The target is a metal-dependent phosphohydrolase, HD subdomain protein.

Target sequence: MDIKELLIWASQQAEIYVSPLGNRWLHVQSVVEKAREIGSVFNEEDRCYLIAAAYLHDIAYAPDLQRTGFHPIDGAYYLRQQEQERLASLVAYHSEARFEAELRGLSQELHQFEPEHSPVADALIYCDMMTNSKGDRVSFSERLADIYRRYDKNHIVSKAIHQAEPFLAEAVRRTEQRLTIHK

Starting minibinder: MSPFDRSLRRRLRARRKTRAERRYWARFFLREAQHGRIDPEYVRRAIVALLGDDDQPLLDELLDALD

All structures and binding effects described here were predicted by computation, and none was measured.

## Step 1: L12R, R15D and Y42V

The L12R, R15D, Y42V variant was predicted to bind far worse than the start. In the binder's first helix, L12 had rested on target P63, and R15 had hydrogen-bonded to the backbone of target D64. Y42, in the third helix, had covered target P20, L21 and P63. The variant could not be placed reliably. Lost hydrophobic cover or a new acid near target D64 could each have hurt.

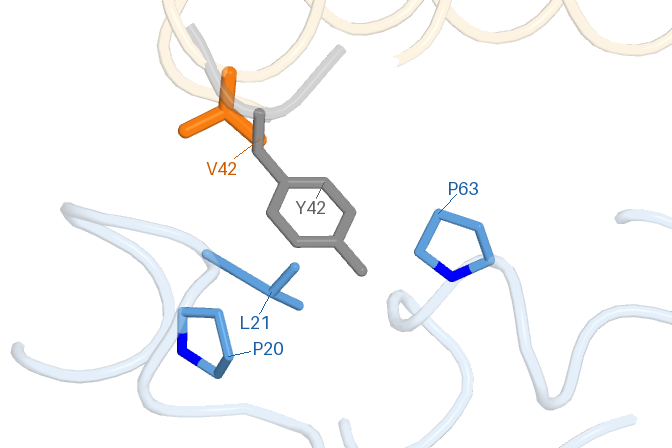
Y42V overlaid on the earlier pose near target P20, L21 and P63, with the old side chain gray, the new one orange and target residues blue. Only one of the repeated predictions is pictured each time, with dashes for its possible hydrogen bonds; some don't hold up in repeat predictions, and the text doesn't count them.

## Step 2: F29I, H35M and Y42W

Next to the start, the F29I, H35M, Y42W variant bound far worse in the prediction. In the binder's second helix, F29 had lain against target P63 and H35 against target Y151. Both rings were removed while the one at position 42 grew, and no convincing pose emerged. The fit probably suffered, though no single change can be blamed.

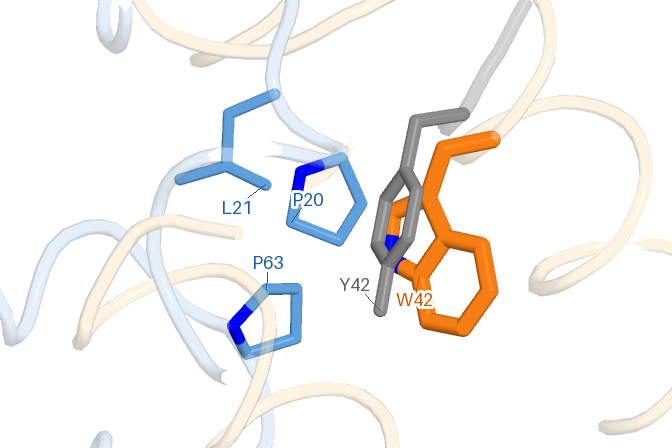
Y42W superimposed on the earlier pose, beside target P20, L21 and P63.

## Step 3: F28L

When F28L was introduced, the modelled complex was far weaker. The ring of F28, in the binder's second helix, had sat on target G69, and with leucine the binding mode became uncertain. Glycine leaves its backbone exposed, and a flat ring probably covers that surface better than a shorter, branched side chain.

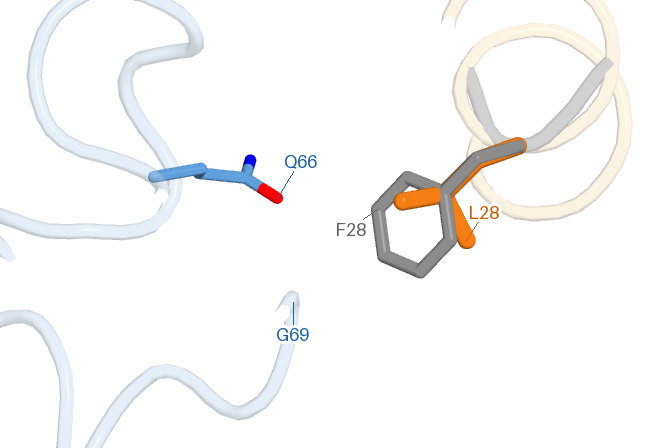
F28L laid over the earlier pose, with target Q66 and G69.

## Step 4: W25F

For W25F, predicted binding went sharply downward. W25, also in the binder's second helix, had spanned target loop residues Q66, R67 and G69, whereas the variant found no dependable placement. Aromatic character alone was apparently insufficient, perhaps because phenylalanine has less reach and no polar group.

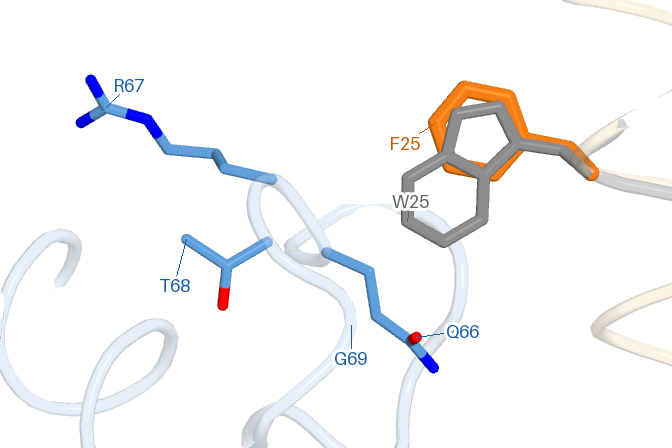
W25F mapped onto the earlier pose, against target Q66, R67, T68 and G69.

## Step 5: R16F

Checked in silico, R16F looked like an upgrade. The arginine, in the loop after the binder's first helix, had hydrogen-bonded to the backbone of target P63, while phenylalanine only grazed target P63 and Q66. Nearby, binder L12 and R15 settled against target D64, R15 also met target L65, and binder R11 lost its packing on D64. The gain may have come from this resettling more than from the ring's own contacts. R16F was carried forward.

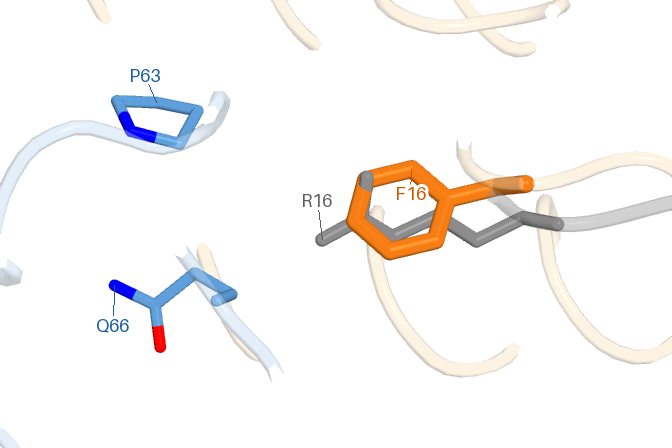
R16F beside target P63 and Q66.

## Step 6: F29Y

The F29Y variant was compared with the best design so far, and its predicted binding was judged far worse. Binder F29 had been nestled against target P63 and Q66, and the tyrosine version gave no trustworthy pose. The added hydroxyl may have lacked room or a hydrogen-bond partner.

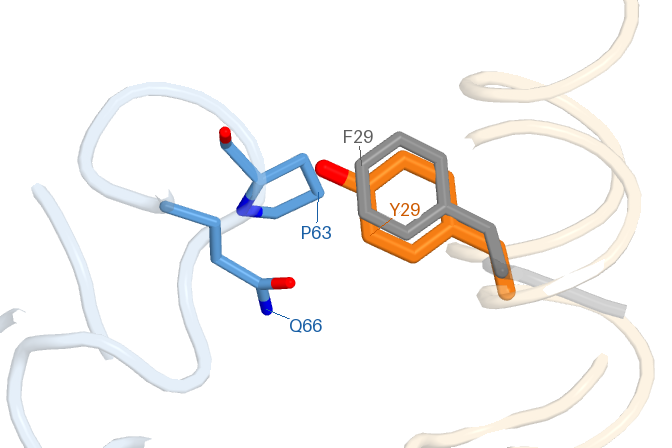
F29Y with target P63 and Q66.

## Step 7: R15W, F16L and F28S

The R15W, F16L, F28S variant was expected to bind far worse. It gave up the arginine that bonded to the backbone of target D64 and Q66, the ring brushing target P63, and the ring covering target G69. Its position on the target was unresolved. Step 3 makes F28S a plausible contributor, but the three effects could not be separated.

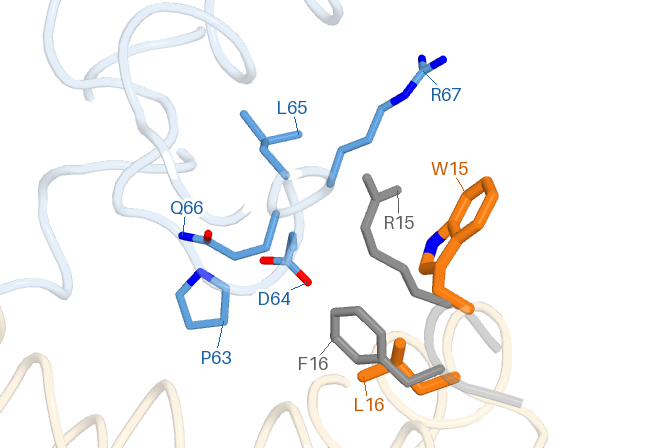
R15W and F16L overlaid on the earlier pose, along target P63, D64, L65, Q66 and R67.

## Step 8: W25Y, R31E and R37E

Next to the best design so far, the W25Y, R31E, R37E variant had far better predicted binding. R37, in the loop after the binder's second helix, had contacted target R24, Y61 and Y151. Glutamate kept those partners and added salt bridges to target R24 and R150, so an acid appears to suit this basic patch.

Binder E31, in the second helix, hydrogen-bonded to target H155, whereas R31 had made no lasting contact. Binder Y25 stayed against target Q66 and bonded to the backbone of target R67, which a phenylalanine side chain could not do. Binder I38 also came to rest on target Y61. All three changes were kept, and their individual shares are unknown.

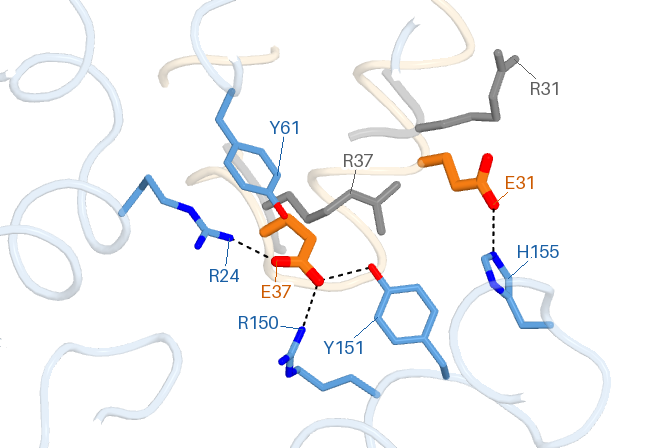
R37E and R31E among target R24, Y61, R150, Y151 and H155.

## Step 9: H35N

With H35N introduced, the computed complex was far weaker. Binder H35 had leaned on target Y151 and made a backbone hydrogen bond to target R150, and the variant could not be confidently positioned. Asparagine keeps some of histidine's polarity, so the likelier loss was the ring against the tyrosine.

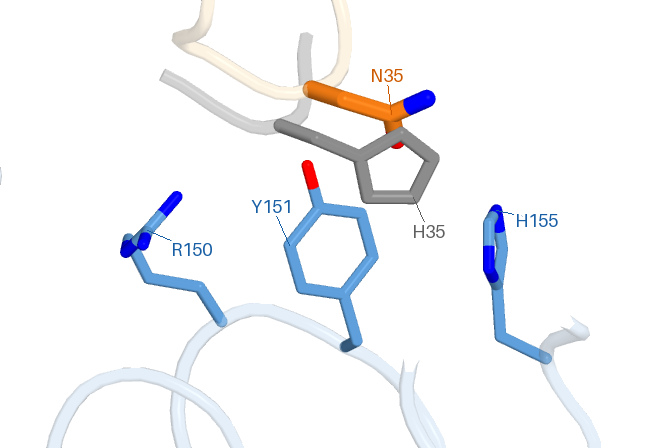
H35N near target R150, Y151 and H155.

## Step 10: R11G

R11G sent predicted binding steeply downward. R11, in the binder's first helix, had formed a salt bridge with target D64, which glycine hardly reached. Losing that charge pair probably mattered, and glycine may also have loosened the helix.

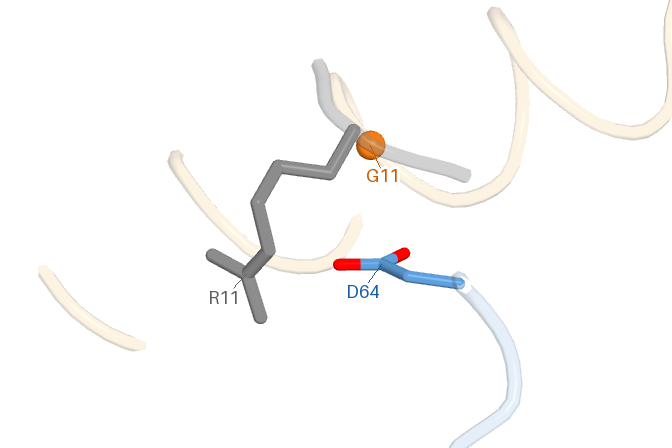
R11G opposite target D64.

## Step 11: L12K

In silico, L12K looked like a major downgrade. Binder L12 had fitted against target P63 and D64, and lysine left the pose in doubt. Despite the nearby acid, this position seems to need a hydrophobic side chain, which is consistent with the L12R-containing variant in step 1.

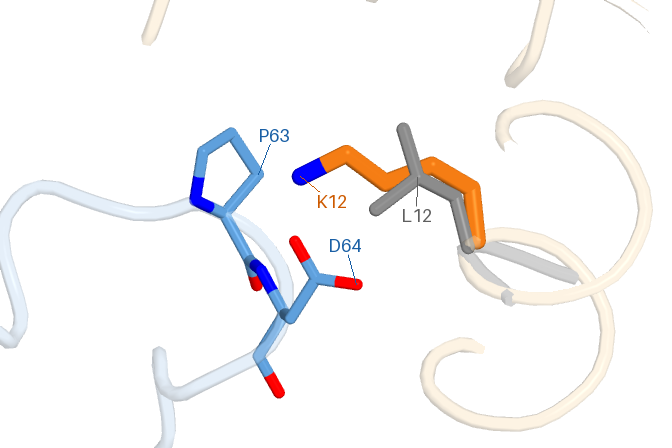
L12K superimposed on the earlier pose, with target P63 and D64.

## Step 12: G36R

Set against the best design so far, G36R was judged worse in predicted binding. The binder's loop glycine had only skimmed target R150, and arginine brought a positive charge close to target K134. Repulsion is a reasonable explanation, although the turn may also favor glycine's flexibility.

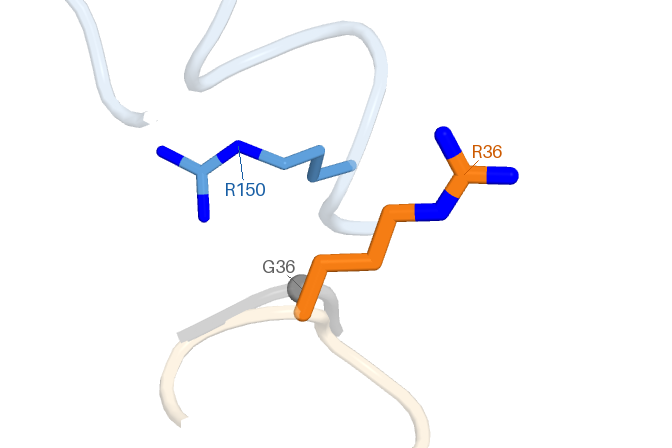
G36R beside target R150.

## Step 13: E37T

The E37T variant was predicted to bind far worse. Binder E37 had paired with target R24 and R150 while contacting target Y61 and Y151. Threonine gave no reliable pose. Being short and neutral, it presumably offered neither glutamate's charge pairing nor the reach to the tyrosines that both glutamate and arginine had.

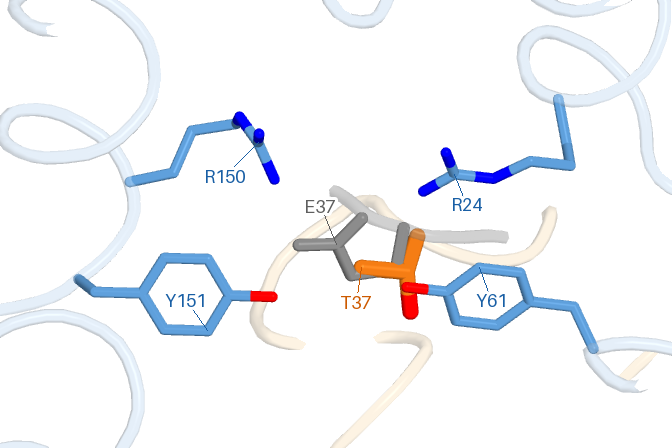
E37T among target R24, Y61, R150 and Y151.

## Step 14: F16W, F29I and I38V

Beside the best design so far, the F16W, F29I, I38V variant bound far worse in the model. Binder F16 had packed against target Q66, F29 against target P63 and Q66, and I38 against target L21 and Y61. All three replacements made only glancing contacts. Binder Y25 picked up target P63 and a hydrogen bond to Q66 but lost its bond to target R67, and binder L12 slipped off target D64. Looser packing overall probably explains the decline.

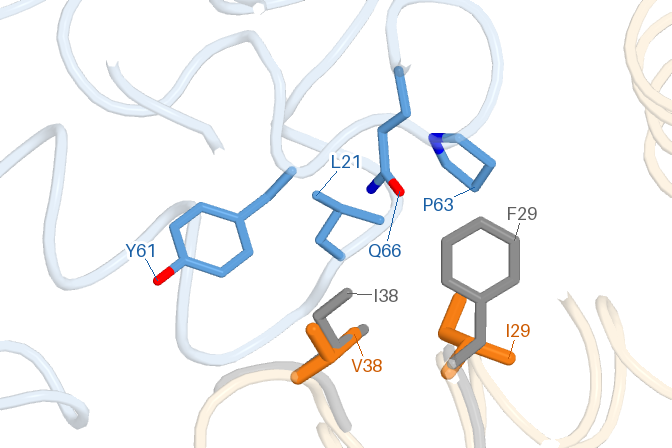
I38V and F29I with target L21, Y61, P63 and Q66.

## Step 15: I38Y

When I38Y was introduced, the predicted complex was tighter. In the binder's loop, isoleucine had touched target L21 and Y61. Tyrosine stayed on Y61 and added hydrogen bonds to its backbone and to target Q66, suggesting that a ring with a polar tip suits this spot. Binder F16 also gained packing on target P63 and binder D39 engaged target N23, while binder E37 lost its packing on Y61. The change was kept.

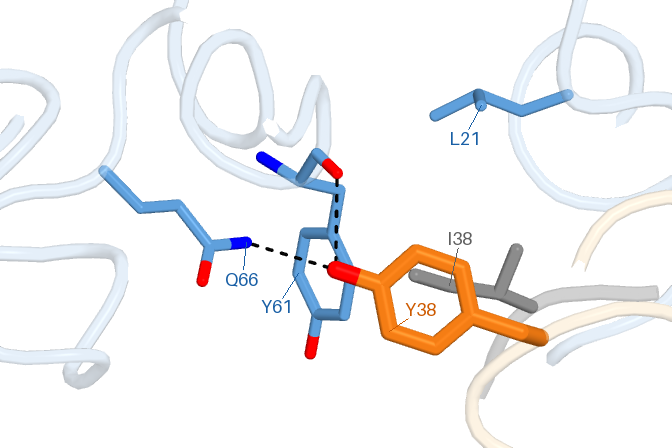
I38Y with target L21, Y61 and Q66.

## What this target wants

The best design overall carried R16F, W25Y, R31E, R37E and I38Y. It was predicted to bind far better than the start, with a confidently modelled interface.

Final sequence: MSPFDRSLRRRLRARFKTRAERRYYARFFLEEAQHGEYDPEYVRRAIVALLGDDDQPLLDELLDALD

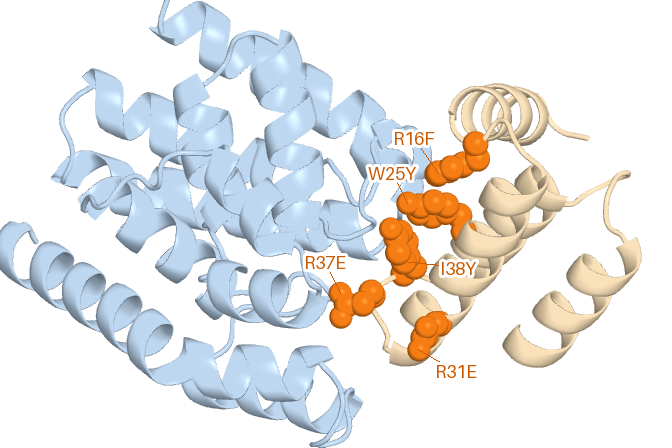
The final complex, with the target pale blue, the binder pale orange and side chains that differ from the start as orange spheres.

The predictions favor hydrophobic cover around target P63, supplied by binder L12, F16, F29 and Y42, and a flat ring at binder position 28 over target G69. They also favor matched charges, with binder R11 facing target D64 and binder E37 pairing with target R24 and R150.

Elsewhere, the favored side chains combine reach with hydrogen bonding. Binder R15, Y25 and Y38 engage the backbone of target Q66, R67 and Y61, respectively, while binder D39 bonds to target N23 and binder H35 lays its ring on target Y151.

The predictions argue against a positive charge at binder positions 12 and 36, smaller side chains at 11, 28, 35 and 37, and phenylalanine at 25. Tyrosine depends on its setting: it improved predicted binding at position 38, where it found hydrogen-bond partners, and sharply reduced it at 29.